The target is an M15 family metallopeptidase from Bacillaceae, or possibly one domain of it. The site is formed mostly by loops, with several exposed aromatic side chains and a pocket containing aspartates.

Target sequence: MTVSLQTLLDKSVKKMGLGINPVVKDSALEMIRRAFNEGIYVQISAGYRSMEEQATLYGQSRLYSFNGKDYSNLAKPKVTNAKPGQSFHNFGLAVDYFLVTEDGKTALWTVNTKWKRVAAIGKELGFKWGGDWSGFKDYPHLEMTGGLSYSQLQAGTKLLP

The starting design is a 63-residue minibinder: EEYSEEELLREFLRRGATREEFEEAMRFRRENGPDLFQFYMSYFRRGFGLEAFIAFRKRVLED

The two are predicted to dock like this:
Amino acid sequence: MTVSLQTLLDKSVKKMGLGINPVVKDSALEMIRRAFNEGIYVQISAGYRSMEEQATLYGQSRLYSFNGKDYSNLAKPKVTNAKPGQSFHNFGLAVDYFLVTEDGKTALWTVNTKWKRVAAIGKELGFKWGGDWSGFKDYPHLEMTGGLSYSQLQAGTKLLP
Amino acid sequence: EEYSEEELLREFLRRGATREEFEEAMRFRRENGPDLFQFYMSYFRRGFGLEAFIAFRKRVLED
Repeated sequence: MTVSLQTLLDKSVKKMGLGINPVVKDSALEMIRRAFNEGIYVQISAGYRSMEEQATLYGQSRLYSFNGKDYSNLAKPKVTNAKPGQSFHNFGLAVDYFLVTEDGKTALWTVNTKWKRVAAIGKELGFKWGGDWSGFKDYPHLEMTGGLSYSQLQAGTKLLP
Repeated sequence: EEYSEEELLREFLRRGATREEFEEAMRFRRENGPDLFQFYMSYFRRGFGLEAFIAFRKRVLED
């Protein structure tokens, strides 16, 4: 039984979170719709992450304080090198995607023609893809930053409406 | 893209990984194949350890 388009969209909206930039959200959902029409089943695994969520993640396997709060957590494994404000996810300008089987029950982790086709659709919609980076790639990563730096974003410069 | 074992060792050491962590990653590559390993490398460059990546994969479809 084939997963419905609406199921993929609803799960992806949930993962993107309320802090996601609205242009990024609409573009990610359109990418999923276009992929679906080609028989490619896509979900978002991550979108907006608050500064506090980022601090929690950064504090794993570290001694770390942020904004007067202790996030140190030596009991959990490292999951990010980015401090709060050092990830485009903190500004709602990035999403991570992955493919699923036709029934939607199994995640697919192969950089194949289908994975790359989704990235191509995303690039047509204005995303930059981490699979195009030099050196070590970030195959799930899509972002719309308009070239703004973390410093500009932290200072309140807005890229997208 | 395929990375030589020498390239991978350099990257692991540059990022502060231990030799044990590198050896575990090479075993993972041999046991699971290069395609999955490329996704691990995507998350490794973000700062994931191998155990964290394995756990992430098991839970990616959870709400």

Binder helix 3 runs across the site, between target W109 and F136, with helices 1 and 4 contributing on either side. Residues belong to the binder unless marked as the target's. Each variant is compared with the template, meaning the best design so far. All structures here are modeled, so every effect on binding is a prediction rather than a measurement.

## Variant 1

Problem: Is R45Q/G47A likely to make the binder stickier toward the target?

Solution: No, likely far less sticky, and no reliable complex emerges. In the template, R45 of helix 3 lies against target W133 and F136 and hydrogen-bonds to the latter's backbone. Loop residue G47 grazes target K78 through N81. Glutamine may lack the reach and alanine may crowd the turn, but their effects cannot be separated.

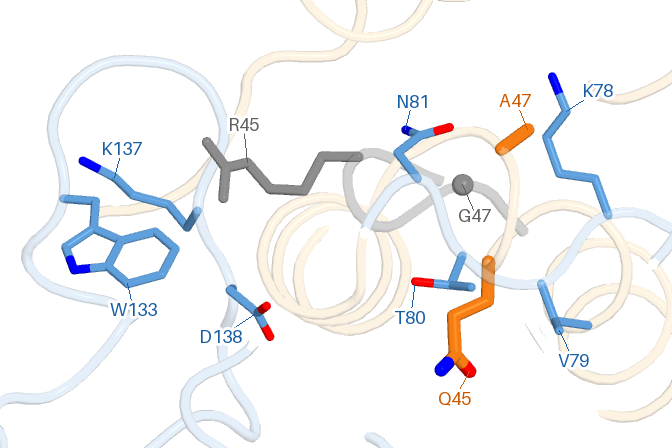
R45Q/G47A laid onto the template's pose near target N81, W133 and D138, with old side chains gray, new ones orange and target residues blue. Only one of the repeated predictions is pictured each time, with dashes for its possible hydrogen bonds; the text counts only contacts that most of the models share.

## Variant 2

Problem: Compare M41A/F48Y with the template: which is predicted to bind more tightly?

Solution: The variant, which becomes the template. Position 41 in helix 3 still touches target F136, and loop position 48 still rests on target V79. F12 now reaches target F136, Q38 hydrogen-bonds to target Y139, and Y3 shifts its backbone partner from target G135 to K137. Alanine may leave room for closer packing, though this pair does not isolate the cause.

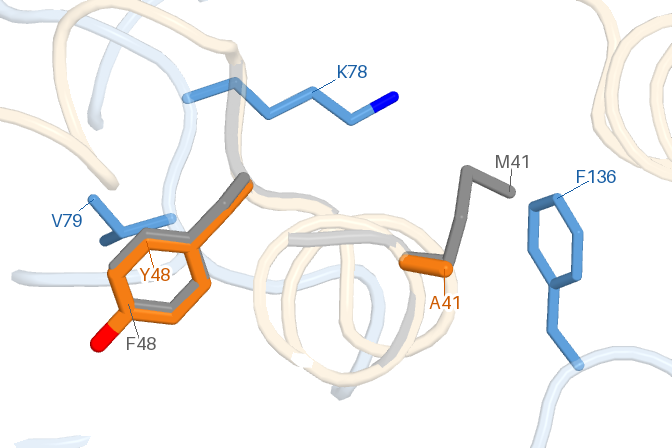
M41A/F48Y with target K78, V79 and F136.

## Variant 3

Problem: Is predicted binding preserved in R46K?

Solution: No, it is greatly reduced. R46 in helix 3 forms salt bridges with target D96 and D138. Lysine keeps these and hydrogen-bonds to target H141, while the backbone bond to target N81 passes to G47. Charge alone seems insufficient: arginine's broad, flat guanidinium group probably spans the aspartates better.

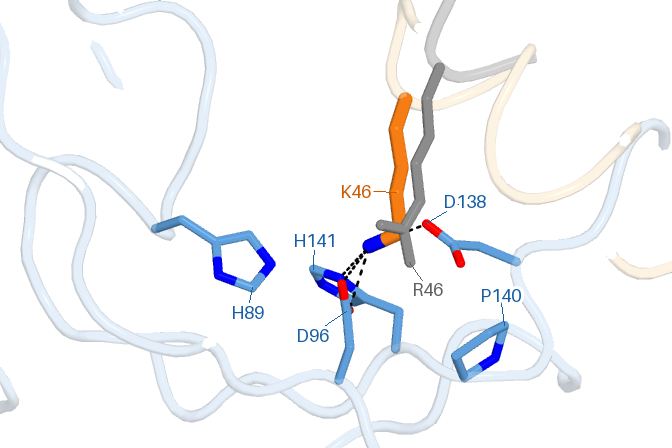
R46K among target D96, D138 and H141.

## Variant 4

Problem: Is F56D/E62L likely to tighten binding?

Solution: No, binding is likely far weaker, with no dependable placement on the target. F56 in helix 4 normally packs against target W109, and the backbone of tail residue E62 hydrogen-bonds to target K15. A carboxylate is a poor replacement for aromatic packing, although either substitution could be responsible.

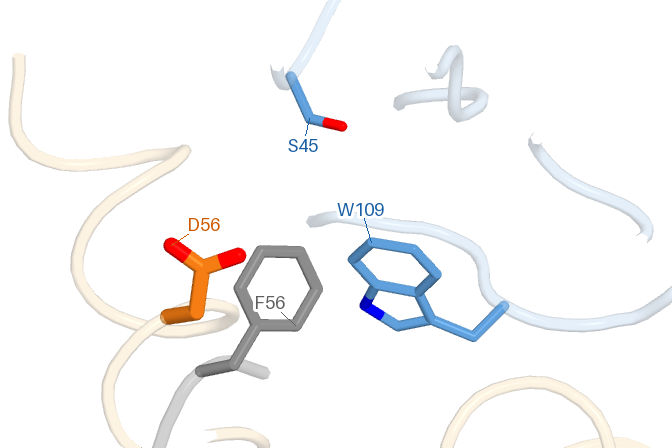
F56D beside target S45 and W109.

## Variant 5

Problem: Which should bind more tightly, Y48I/F56W or the template?

Solution: The template, by a large predicted margin. I48 still touches target V79 and W56 still touches target W109, so the contacts do not explain the loss. Branching in the loop or extra bulk in helix 4 might fit poorly.

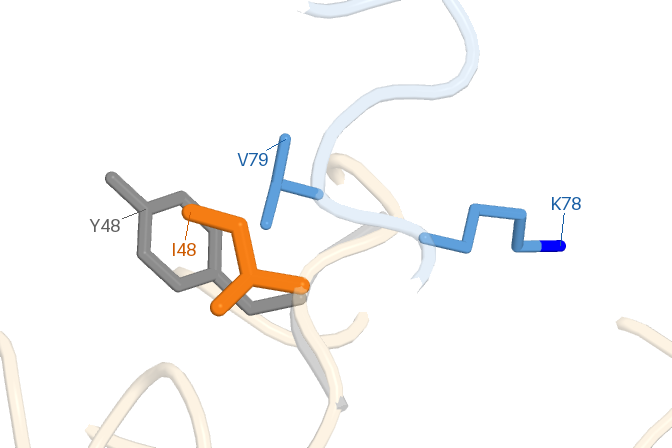
Y48I beside target K78 and V79.

## Variant 6

Problem: Does F44V preserve predicted binding?

Solution: No, it is reduced. Both side chains touch target F136 from helix 3, but R45 loses its packing against target D138. Valine is smaller and less suited to a helix, so it may support this stretch less well.

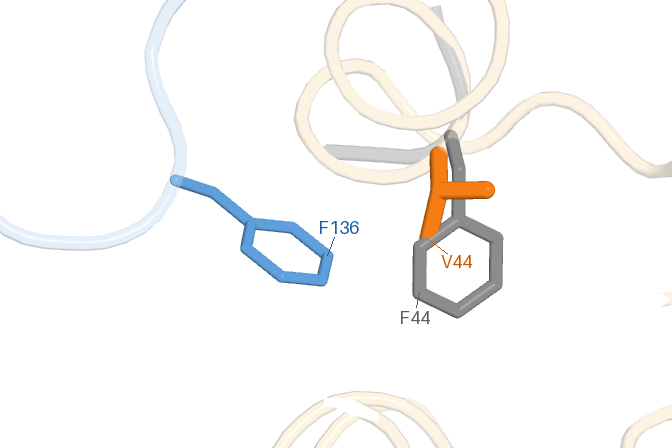
F44V next to target F136.

## Variant 7

Problem: Is F39I likely to make the binder stickier?

Solution: No, binding is likely unchanged, and the template stays. F39 in helix 3 fills a largely hydrophobic patch. Isoleucine retains target W109, V111 and W115 but gives up T110, Y139 and P140. New contacts elsewhere, including a salt bridge from E2 to target K137, may compensate. An aromatic ring appears optional here.

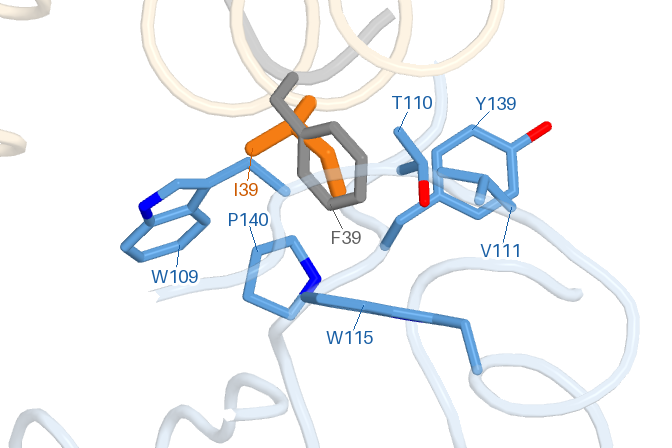
F39I among target W109, V111, W115 and P140.

## Variant 8

Problem: Compare F12Y/F39L with the template: which has the higher expected affinity?

Solution: The template is expected to bind far better, and the variant's position on the target is uncertain. F12 in helix 1 normally packs on target F136, where an added hydroxyl could be awkward to bury. Leucine might also misfit the patch around target W109, but isoleucine's result argues against blaming the loss of the ring alone.

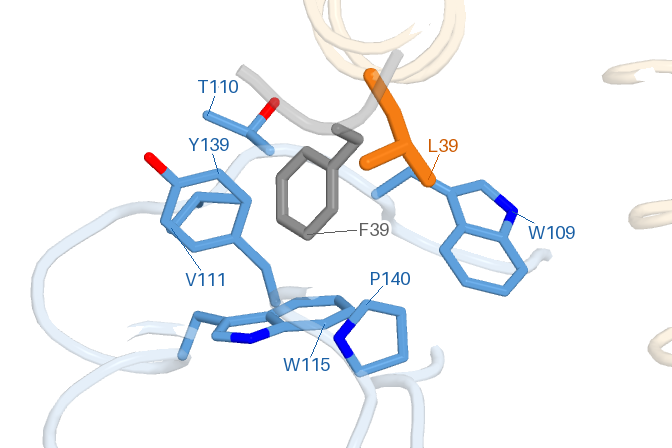
F39L facing target W109, V111 and W115.

## Variant 9

Problem: Is predicted binding preserved in Q38L?

Solution: Preserved and improved, so this variant becomes the template. Leucine in helix 3 gives up glutamine's hydrogen bond to target Y139 but keeps packing against target V111 and Y139. These neighbors plausibly suit a nonpolar side chain better than an amide. E2 also gains a salt bridge to target K137, and R15 reaches target F136.

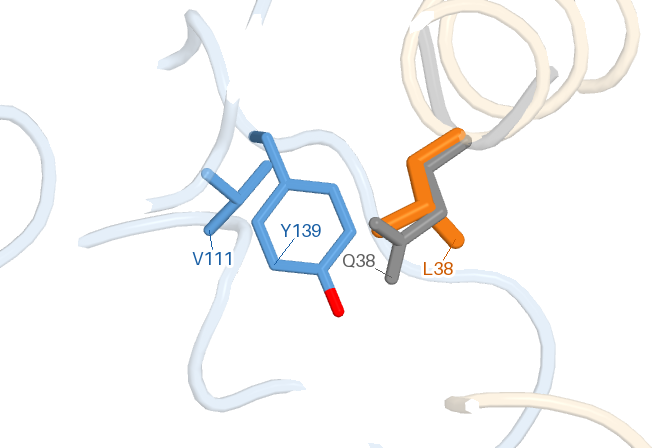
Q38L with target V111 and Y139.

## Variant 10

Problem: Is Y48F likely to strengthen binding?

Solution: No, likely unchanged, so Y48 stays. Either ring rests on target V79, and the hydroxyl appears dispensable. This reversal suggests that M41A supplies the gain in variant 2, although the template now also contains L38.

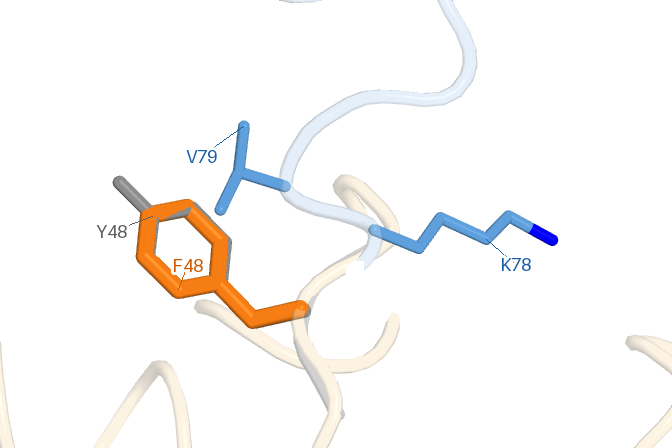
Y48F beside target K78 and V79.

## Variant 11

Problem: Which is predicted to bind more tightly, G47D/F56N or the template?

Solution: The template, by far; the variant yields no credible complex. Aspartate adds bulk and charge where glycine skims target K78 through N81, and asparagine removes the ring that meets target W109. Both positions have appeared in other poorly performing pairs, but neither is tested alone.

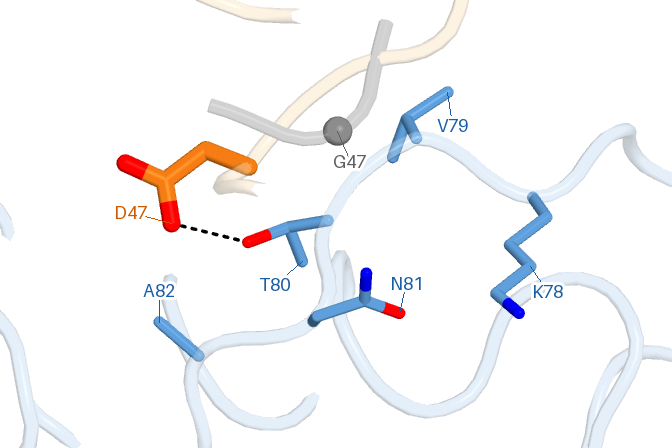
G47D along the target loop from K78 to A82.

## Variant 12

Problem: Is binding expected to be preserved in S42F?

Solution: No, a large drop is predicted. S42 in helix 3 hydrogen-bonds to the backbone of target K137 and Y139. Phenylalanine touches the whole target stretch from F136 to P140 but cannot make those bonds. F12 and R15 lose target F136, and L38 loses target V111, suggesting that the ring pries the surfaces apart.

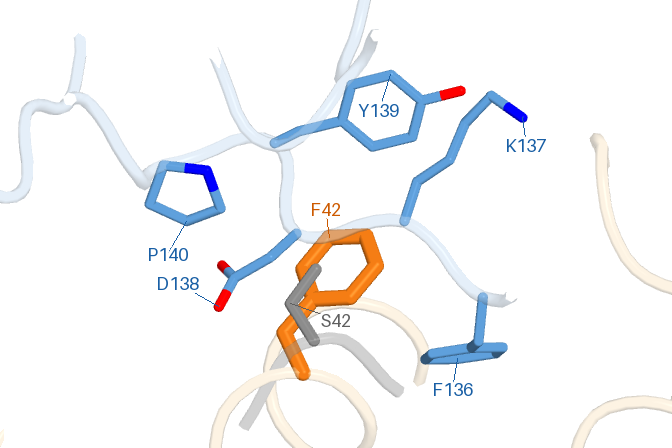
S42F against target F136 through P140.

## Variant 13

Problem: Is F39W/Y48V likely to make the binder stickier?

Solution: No, likely much less sticky. Tryptophan reaches target F98 but loses T110 and V111, while valine still touches target V79. The larger ring may sit badly in its patch, or position 48 may need an aromatic side chain. Either explanation fits.

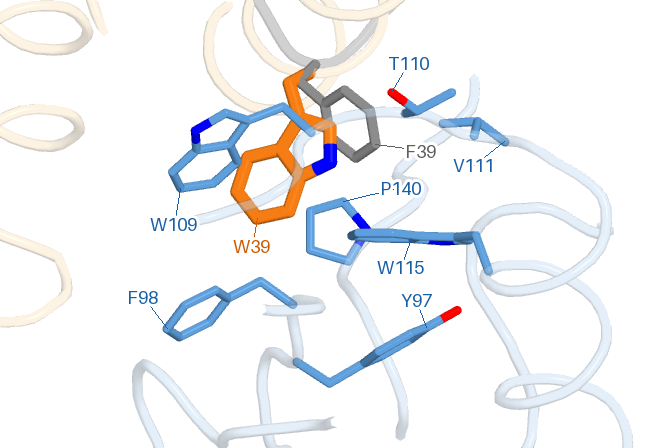
F39W among target F98, W109, V111 and W115.

## Variant 14

Problem: Compare R46E with the template: which should hold the target more tightly?

Solution: The template is predicted to hold it much more tightly. Glutamate forfeits the salt bridges to target D96 and D138 and places negative charge near the latter. A new hydrogen bond to target S87 seems little compensation for that repulsion.

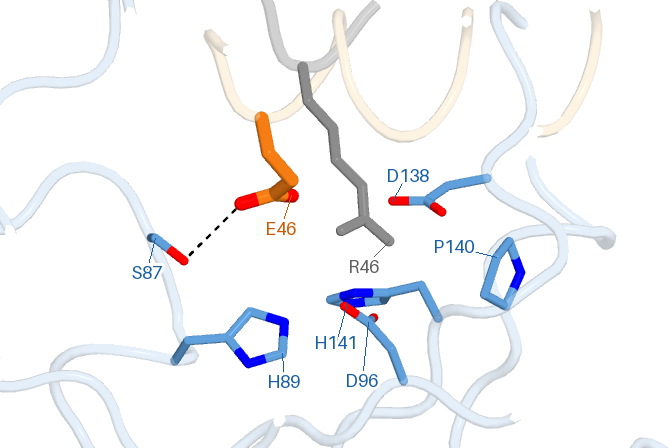
R46E near target S87, D96 and D138.

## Variant 15

Problem: Does predicted binding hold up in E11R?

Solution: No, it is reduced. E11 in helix 1 packs on target F136, whereas arginine contacts target G135 and hydrogen-bonds to its backbone. Y3 loses its contacts with target F136 and K137, and E2 loses its salt bridge. The new bond apparently costs more in neighboring interactions than it provides.

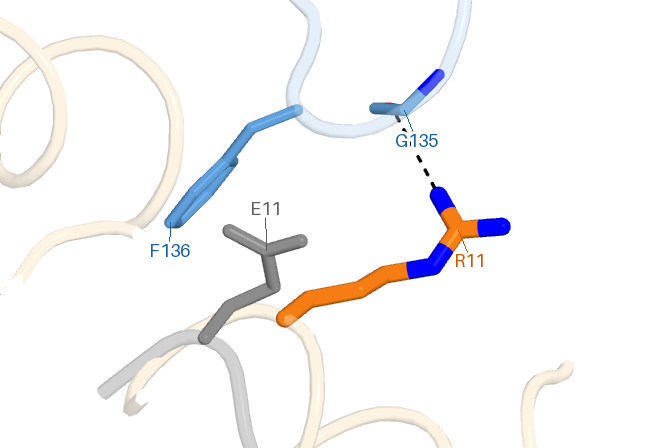
E11R by target G135 and F136.

## Variant 16

Problem: Is E62Y likely to improve binding?

Solution: No, binding is likely far weaker, and the complex cannot be modeled reliably. E62 hydrogen-bonds to target K15 through its backbone, which tyrosine could also do, so that contact does not explain the result. Lost negative charge or added hydrophobicity may matter, which would also fit the pair containing E62L.

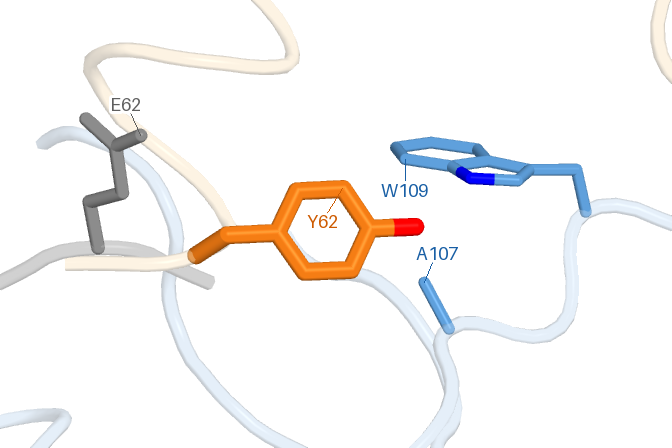
E62Y near target A107 and W109.

## Variant 17

Problem: Which is predicted to bind more tightly, F39M or the template?

Solution: Neither; they look equivalent, and F39 stays. Methionine keeps target W109, V111, W115 and P140, losing only T110, while D35 gains a backbone hydrogen bond to target V111. Like isoleucine, this flexible hydrophobic side chain appears to fill the patch adequately.

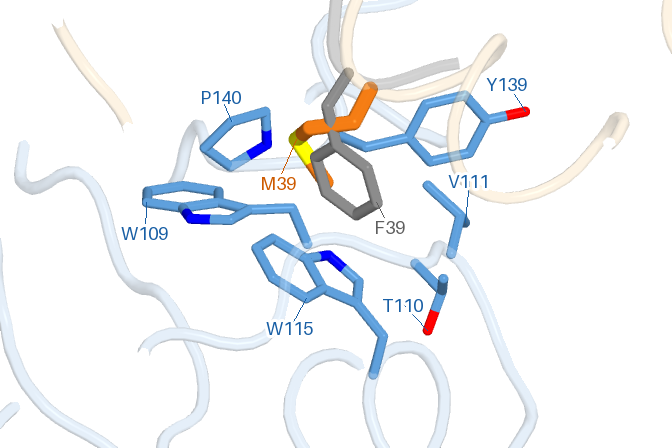
F39M among target W109, V111, W115 and P140.

## Variant 18

Problem: With L38 now in the template, is predicted binding preserved in R46K?

Solution: No, it is reduced, though less sharply than before. Lysine again pairs with target D96 and D138 and hydrogen-bonds to target H141. Y48 leaves target V79 for a hydrogen bond to target R49. A loss in both templates supports a preference for arginine's geometry.

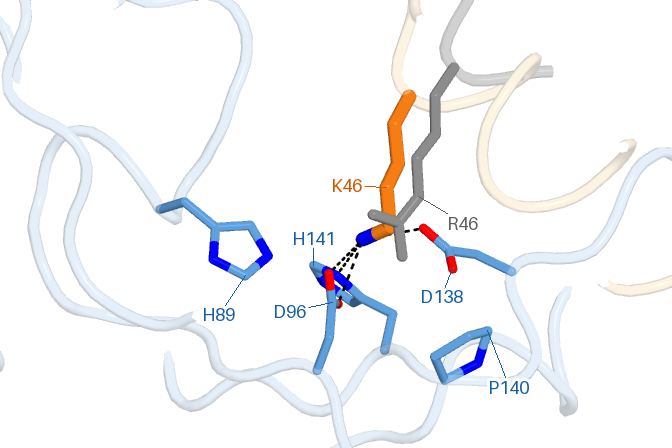
R46K with target D96, D138 and H141.

## Variant 19

Problem: Is R15G/L36D likely to make the binder stickier?

Solution: No, likely less sticky. Glycine removes R15's contact with target F136 and may destabilize helix 1. In helix 3, aspartate still touches target W109 and adds a hydrogen bond to target T110, but replaces a nonpolar partner for that ring with a charged one. Either change could account for the decline.

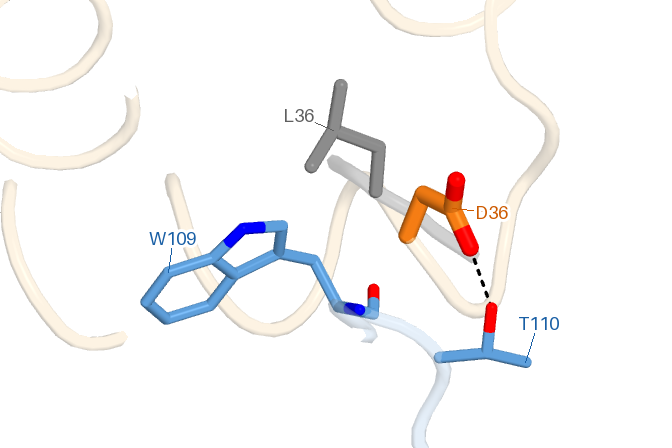
L36D beside target W109 and T110.

## What the target wants

The best design carries Q38L/M41A/F48Y and is predicted to bind far better than the start, with a confidently modeled interface.

Final sequence: EEYSEEELLREFLRRGATREEFEEAMRFRRENGPDLFLFYASYFRRGYGLEAFIAFRKRVLED

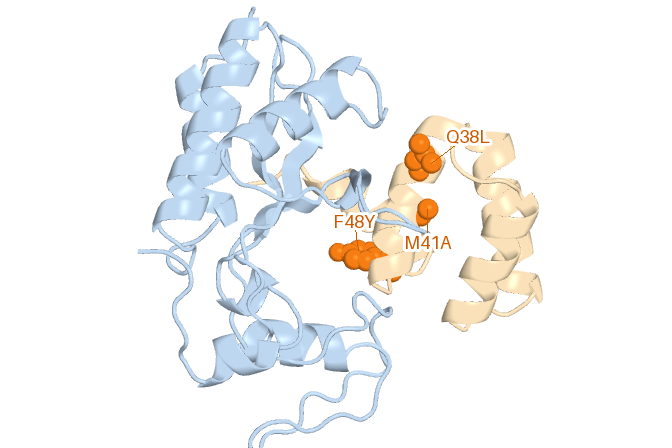
The final complex, with the target pale blue, the binder pale orange and side chains that differ from the start as orange spheres.

The predictions favor an interface centered on helix 3. Position 46 calls for arginine against target D96 and D138, and position 42 for a small hydrogen-bonding side chain, here serine, against the target backbone. Leucine suits position 38 beside target V111 and Y139. Position 39 accepts phenylalanine, isoleucine or methionine in the patch formed by target W109, V111 and W115.

Around target F136, the predictions favor keeping F44 and E11, and probably a small residue at position 41. Either phenylalanine or tyrosine serves at position 48 against target V79. E62 is best retained, although the reason is unclear. Evidence for keeping F12, R15, L36, R45, G47 and F56 is weaker, because it comes only from paired substitutions.

The models argue against lysine or an acid at position 46, a bulky ring at 42, and new contacts gained at the expense of the packing around target F136.